# Reshaping an antibody interface with Frizzled-3

The starting design was an antibody Fv, its heavy and light variable domains set against a loop-rich face of the FZ domain of human Frizzled-3. All structures and binding effects described here were computed, not measured. Residues are numbered sequentially along each chain, not by an antibody convention.

Target sequence: HSLFSCEPITLRMCQDLPYNTTFMPNLLNHYDQQTAALAMEPFHPMVNLDCSRDFRPFLCALYAPICMEYGRVTLPCRRLCQRAYSECSKLMEMFGVPWPEDMECSRFPDCDEP

Starting design: VH: QVQLQESGPGLVKPSETLSLTCTVSGFSMKYSLFHWVRQAPGKGLEWLGVINPAGKYKYNTPFTSRLTISVDTSKNQFSLKLSSVTAADTAVYYCARDIFRLFDHWGQGTLVTVSS VL: EIVLTQSPDFQSVTPKEKVTITCRASQSLGVELHWYQQKPDQSPKLLIKHVSALESGIPSRFSGSGSGTDFTLTINSLEAEDAATYYCQQFNPSRYTFGQGTKLEIK

Predicted structure:
């Protein structure tokens, strides 16, 4: 019963990622993937309507972060956040879903050049 | 307006139990991890342990037999008990909030002296 | 597990000087390294998160760099108020770890 665990991804929204294991608690401190799934519910319209190619990758980097060696994770970079915000914020407003403070792009590190 | 504040006795006798409470305000405990960190006089920071709002915890290895951390979300509090203290447990004790695996807010700290 | 070794332990510095403090990890951290400032008789304060992102309200003379195992905190033009002890910190599932600290004093 560890507070920290590396486990298979069960979040439906995050099944098609380049990785299949996630670290809990996630970067938003949801205790488990069931709690994370409930918190992700408001974002389903934006993912289903595909307002941004970057929106689902951004969400999954926070809600189902990759579990790397020694429990390391990768944070979404700031530019990824900014693109997701700029492309989806109007749709989110239409659905009455505010951009969460915990997802404010200034919180994330600069992107490395691919 | 995020605040954490430690409270408890500043003097504890050897072999007794050190007991502290951290009261939090200005945010919901639901999405945070809560830590105790201490600092002996003139020394560096030493992590003691962490608890989440559901009561799951992890203690630093040297303290696993003596440390108890608990949480009461209805009172916006989490607590520390360290049993069988010695002079080596004299330190400033801090509570801290963990967001994104770092400590973004700290209490002011409270000195606990272990003395006969 | 992961040991953070800071250098130097102590440095006497002159105002307006550029100051560099290093933190070396025994294993790669990627970008999961954070810096704190602790002034005398105060609690630690978050300075820099994720290697290089300044916390809100922190003066721009502070900067951070590095990746992997080697990380640097730089104070570009030291001010008297920067006399403090600086700590690096990392996370892994076993424990949260601090470096031993670097104390800066003004000459």
């Amino acid at each position: 019963h560890s507070l920290f665990s590396c486990e298979p991804i069960t979040l439906r929204m995050c099944q098609d990622l380049p990785y299949n294991t996630t670290f809990m608690p996630n970067l938003l401190n949801h205790y488990d993937q069931q709690t994370a799934a409930l918190a992700m519910e408001p974002f389903h319209p934006m993912v289903n309507l595909d307002c941004s190619r970057d929106f689902r990758p951004f969400l999954c980097a926070l809600y189902a972060p990759i579990c790397m060696e020694y429990g390391r994770v990768t944070l979404p970079c700031r530019r990824l956040c900014q693109r997701a915000y700029s492309e989806c914020s109007k749709l989110m407003e239409m659905f009455g879903v505010p951009w969460p403070e915990d997802m404010e792009c200034s919180r994330f590190p600069d992107c490395d050049e691919p | 307006q995020v605040q954490l504040q430690e409270s408890g006795p500043g003097l504890v006798k050897p072999s007794e139990t050190l007991s502290l409470t951290c009261t939090v305000s200005g945010f919901s405990m639901k999405y945070s991890l809560f830590h105790w960190v201490r600092q002996a006089p003139g020394k560096g920071l030493e992590w003691l342990g962490v608890i989440n709002p559901a009561g799951k915890y992890k203690y630093n290895t040297p303290f696993t037999s003596r440390l108890t951390i608990s949480v009461d979300t209805s009172k916006n509090q989490f607590s520390l008990k360290l049993s069988s203290v010695t002079a080596a447990d004299t330190a400033v004790y801090y509570c801290a909030r963990d967001i994104f695996r770092l400590f973004d807010h700290w209490g002011q700290g409270t000195l606990v002296t272990v003395s006969s | 597990e992961i040991v953070l070794t800071q250098s130097p332990d102590f440095q006497s510095v002159t105002p307006k000087e550029k100051v560099t403090i290093t933190c070396r990890a025994s294993q790669s951290l990627g970008v999961e390294l954070h810096w704190y400032q602790q002034k005398p008789d105060q609690s630690p304060k978050l300075l820099i998160k994720h290697v290089s992102a300044l916390e809100s309200g922190i003066p721009s003379r502070f900067s951070g760099s590095g990746s992997g195992t080697d990380f640097t905190l730089t104070i570009n033009s030291l001010e008297a108020e920067d006399a403090a002890t600086y700590y690096c910190q990392q996370f892994n599932p076993s424990r949260y770890t601090f470096g031993q600290g670097t104390k800066l004093e003004i000459k």

Heavy V50, N52, K56 and K58 of CDR-H2 gathered around target H1, L3 and F4. In CDR-H3, heavy F100 lay against target L27 and F108, while heavy R101 hydrogen-bonded to the backbone of target G71. Light F91 and P93 shared the rings of target F4 and F23, and light E32 hydrogen-bonded to the backbone of target V73. This design was the first reference, the running best on which each trial was built and against which it was judged.

## CDR-L3 and target Y70

Trial 1 introduced heavy Y31→N/K56→R and light P93→N. The variant was predicted to associate about as readily as the reference and was not kept. Unlike proline, asparagine has a backbone NH, and light N93 formed a backbone-to-backbone hydrogen bond with target Y70. However, it gave up proline's contacts with target F4, F23 and G71, and heavy N31 only grazed target H30, where tyrosine had rested. Heavy R56 kept lysine's partners. Gains and losses may have cancelled.

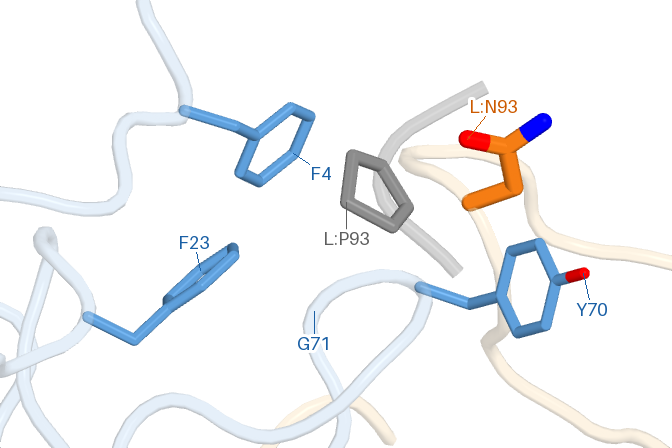
Light P93→N beside target F4, F23, Y70 and G71, with the old side chain gray, the new one orange and target residues blue. These views use one predicted model apiece and draw its polar contacts as dashes; the discussion ignores those that don't recur across predictions.

In trial 2, swapping in heavy K56→Q and light L29→V/P93→R left a weaker predicted binder. Light R93 made the same backbone bond to target Y70, and heavy Q56 bonded to the backbone of target H1, while light V29 stayed peripheral. The new hydrogen bonds apparently did not repay the loss of proline's broad packing and of light Q27's contact with target Y70.

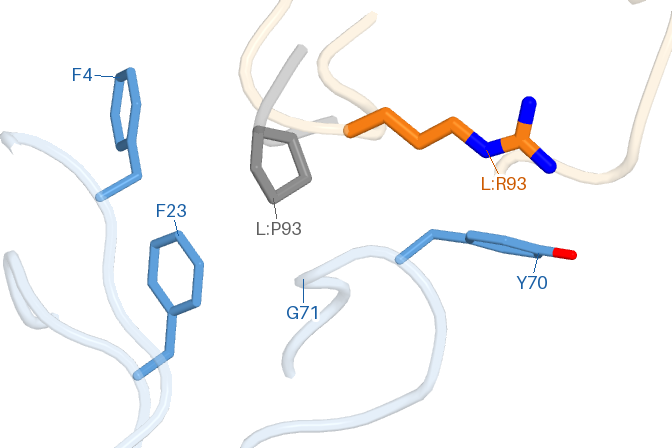
Light P93→R with target F4, F23, Y70 and G71.

## CDR-H3 and target L27 and F108

Trial 3 combined heavy I99→S/F100→H with light F91→E/N92→Y. Modelled with the target, the variant seemed a far weaker binder. It could not be placed reliably, so its contacts were unknown. Both phenylalanines had covered hydrophobic target residues, and putting polar or charged groups there plausibly removed two anchors at once.

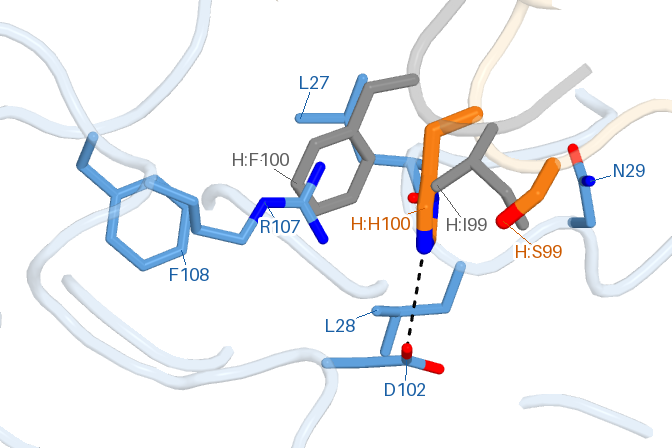
Heavy I99→S/F100→H with target L27, N29, D102, R107 and F108.

Trial 4 made heavy I99→Y/F100→D and light Q27→F/F91→L, and the variant was predicted to associate far less readily than the reference. Again no dependable binding arrangement emerged. The same two rings had gone, and aspartate would be costly to bury beside target L27 and F108, though no single swap could be blamed.

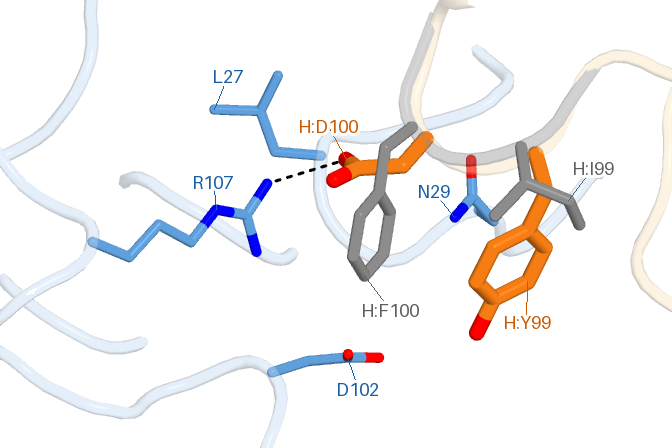
Heavy I99→Y/F100→D with target L27, N29, D102 and R107, the old binder laid onto the new pose.

In trial 5, swapping in heavy A54→V/F100→M and light S52→N gave a slightly stronger predicted binder, which became the reference. Heavy M100 retained target F108 and exchanged target L27 for L75, suggesting that a flexible hydrophobic chain could stand in for the ring. Heavy V54 reached target Y31, whereas alanine had lacked a steady partner. Light N52 only brushed target R78, P109 and D110.

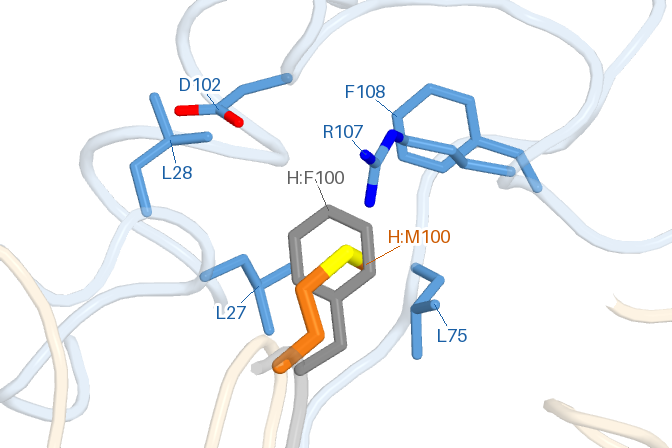
Heavy F100→M with target L27, L75 and F108.

## Around the target's N-terminus

Trial 6 carried heavy Y31→N/I99→R and light P93→N/S94→N. In the modelled complex it seemed a slightly stronger binder, and all four swaps were kept. Heavy R99 formed a salt bridge with target D102, which isoleucine could not supply. Light N94 gained contact with target F4, and light N93 again paired with the backbone of target Y70, while heavy N31 surrendered tyrosine's packing against target H30 and T35. Since heavy Y31→N and light P93→N had been part of a neutral trial, the other two swaps were likelier sources of the gain, although the background had changed.

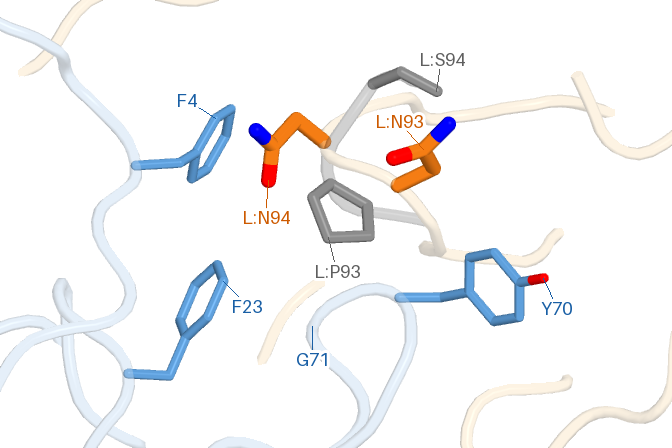
Light P93→N/S94→N with target F4, F23, Y70 and G71.

Trial 7 introduced heavy P53→S/K56→R/K58→E and light V31→Y. The variant was predicted to associate more readily and became the reference. Light V31 had only skimmed target L75, but the larger tyrosine lay against target P109 and C111. Heavy R56 shifted from target H1 to S2 while keeping L3, heavy E58 still met target F4, and heavy S53 made no steady contact. Aromatic rings pack well against proline, so the tyrosine offered a plausible, though not isolated, explanation.

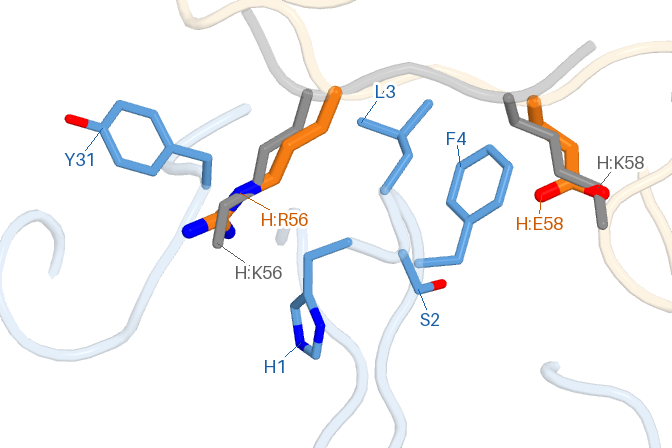
Heavy K56→R/K58→E with target H1, S2, L3, F4 and Y31.

## CDR-H3, CDR-L1 and target V73

In trial 8, swapping in heavy M100→L and light Y31→V/K49→W/N92→Y weakened predicted binding. Heavy L100 met target L27 and L75 instead of F108. Light W49 picked up target F108, and light Y92 reached target Y70. Light V31, however, lost target P109 and C111, and the hydrogen bonds from light E32 and N52 to the target backbone disappeared. These losses probably outweighed the new aromatic contacts.

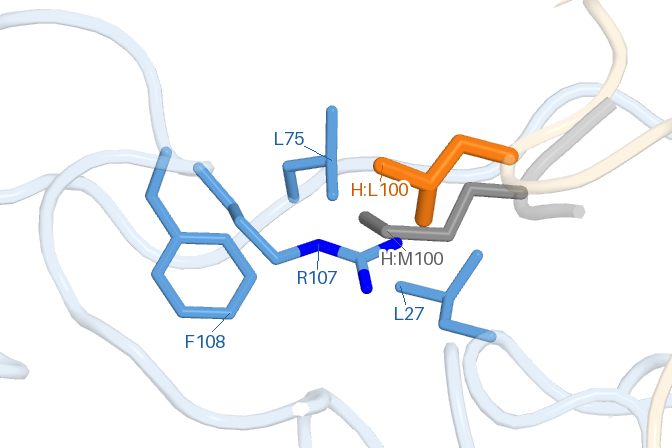
Heavy M100→L with target L27, L75, R107 and F108.

Trial 9 combined heavy R56→Q/R101→F with light A53→V/N92→S. Modelled in complex, it seemed a slightly weaker binder. Heavy F101 spread across target F23, P25, L27 and V73, and light V53 met target R107, F108 and P109. Phenylalanine could not replace arginine's hydrogen bond to target G71, and both the heavy R99 salt bridge and the light E32 bond to target V73 were lost. Extra hydrophobic packing may have nearly compensated.

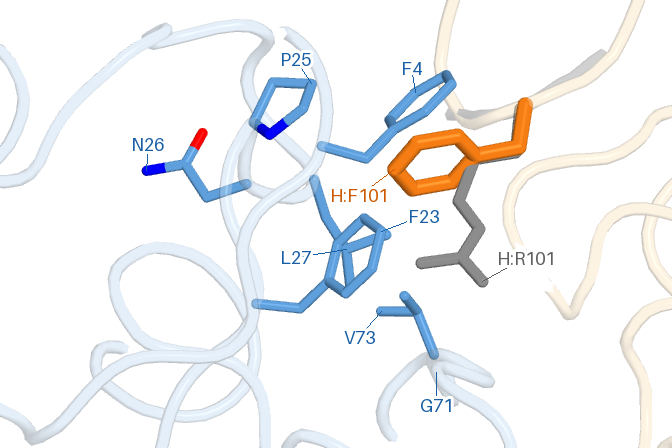
Heavy R101→F with target F23, P25, L27, G71 and V73.

Trial 10 made heavy S32→T and light Y31→K/E32→M/N92→S, and the variant was expected to associate less readily than the reference. Light K31 kept target P109 and gained a salt bridge with target D112, but lost target C111. Light M32 still touched target L75 without glutamate's bond to target V73, and heavy R101 released target G71 and V73. A salt bridge at the edge seemed a poor exchange for these bonds to the backbone.

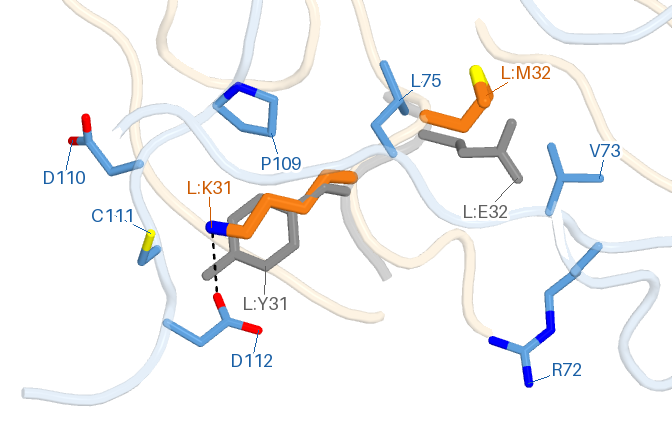
Light Y31→K/E32→M with target V73, L75, P109, C111 and D112.

In trial 11, swapping in heavy N31→D/Y57→L/R101→L and light N92→Q left a weaker predicted binder. Heavy L101 stayed against target V73 but could not hydrogen-bond to target G71. As in trial 9, replacing this arginine coincided with heavy R99, heavy M100 and light E32 losing their links to target D102, F108 and V73, respectively. New contacts from light Q92 and S28 to target R72 apparently fell short.

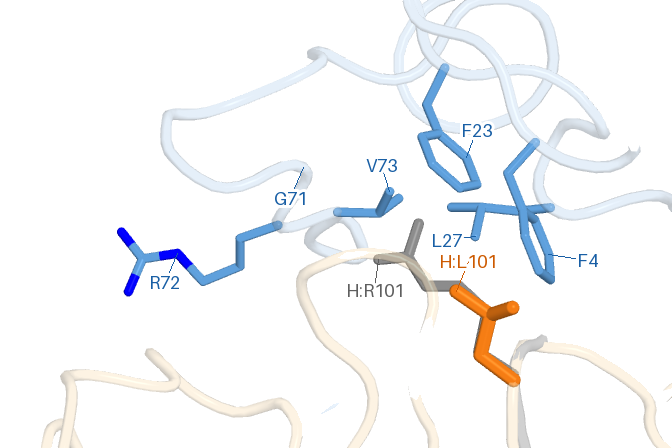
Heavy R101→L with target F23, G71, R72 and V73.

## The interface rim and the target's aromatic patch

Trial 12 carried heavy R56→Q and light E32→M/A53→V/N92→S. Modelled with the target, it seemed a weaker binder. Heavy Q56 kept target L3 but lost S2, while light V53 again met target R107, F108 and P109. As in trial 10, light M32 lacked the bond to target V73, and the unchanged heavy R101 lost its bond to target G71. The repetition suggested that light E32 helped to position that arginine.

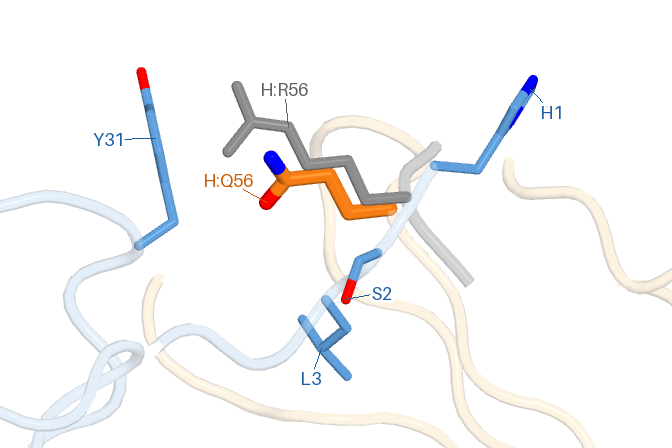
Heavy R56→Q with target H1, S2, L3 and Y31.

Trial 13 introduced light E32→D/N52→Y/N92→I, and the variant was predicted to associate less readily than the reference. Light D32 retained the charge but scarcely reached target V73, implying that glutamate's length mattered too. Light Y52 lay against target E113, abandoning asparagine's hydrogen bond to the backbone of target D110. Light I92 gained target Y70, apparently too little to compensate.

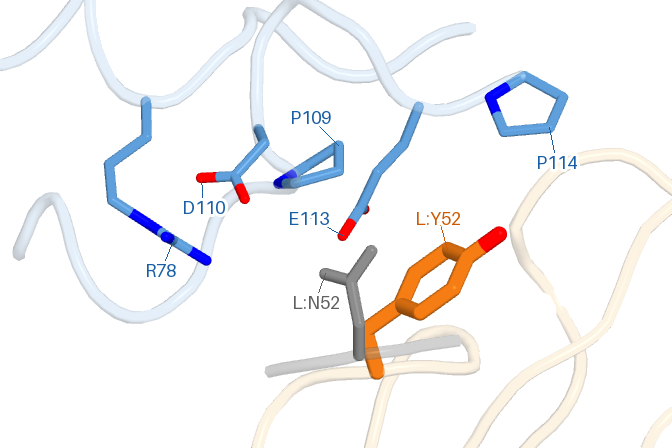
Light N52→Y with target R78, P109, D110 and E113.

In trial 14, swapping in light Y31→V/H50→W/F91→M/N93→W produced a far weaker predicted binder. Both tryptophans broadened their contacts, but light W93 lost the backbone pairing with target Y70. Light M91 released target F23, and light V31 lost target P109 and C111. Heavy V50 and E58 also parted from target F4, which light W93 now touched, so the added bulk may have displaced existing packing.

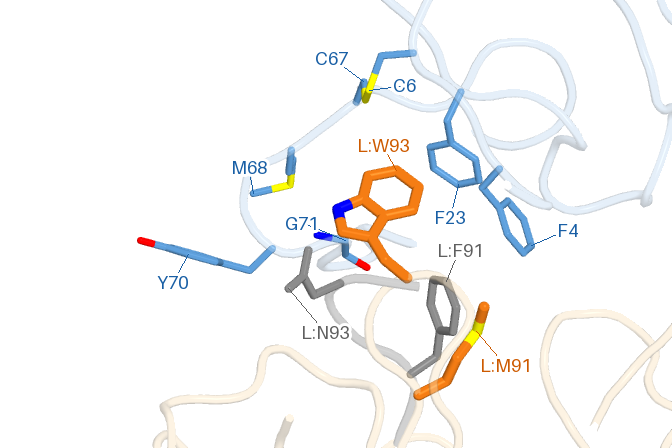
Light F91→M/N93→W with target F4, C6, F23, C67, Y70 and G71.

## The whole interface

The best design came from trial 7 and held the swaps of trials 5, 6 and 7. It was predicted to bind far better than the starting design, and its interface was modelled with confidence.

Final design: VH: QVQLQESGPGLVKPSETLSLTCTVSGFSMKNSLFHWVRQAPGKGLEWLGVINSVGRYEYNTPFTSRLTISVDTSKNQFSLKLSSVTAADTAVYYCARDRMRLFDHWGQGTLVTVSS VL: EIVLTQSPDFQSVTPKEKVTITCRASQSLGYELHWYQQKPDQSPKLLIKHVNALESGIPSRFSGSGSGTDFTLTINSLEAEDAATYYCQQFNNNRYTFGQGTKLEIK

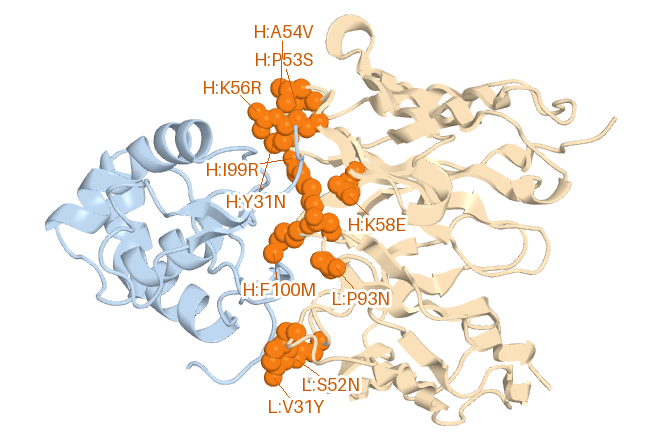
The final complex, with the target pale blue, the binder pale orange and side chains that differ from the start as orange spheres.

The predictions favored hydrophobic cover at separate patches: heavy V50 on target L3 and F4, an aromatic light 91 on target F4 and F23, methionine or phenylalanine at heavy 100 on target F108, and tyrosine at light 31 on target P109 and C111. They also favored polar groups able to reach the target's loop backbones, pairing heavy R101 with target G71, light E32 with target V73, light N52 with target D110, and the main chain of light N93 with target Y70. A long, positive side chain at heavy 99 complemented target D102.

Because swaps always came in groups, these preferences remained inferences. The predictions disfavored variants that replaced light F91, made heavy 100 polar, shortened or neutralized light E32, or traded bonds to the target backbone for bulk. Every variant that replaced light N92 also fared worse, though its marginal contacts did not explain why. Overall, the models favored added packing that left the hydrogen bonds to target G71 and V73 in place.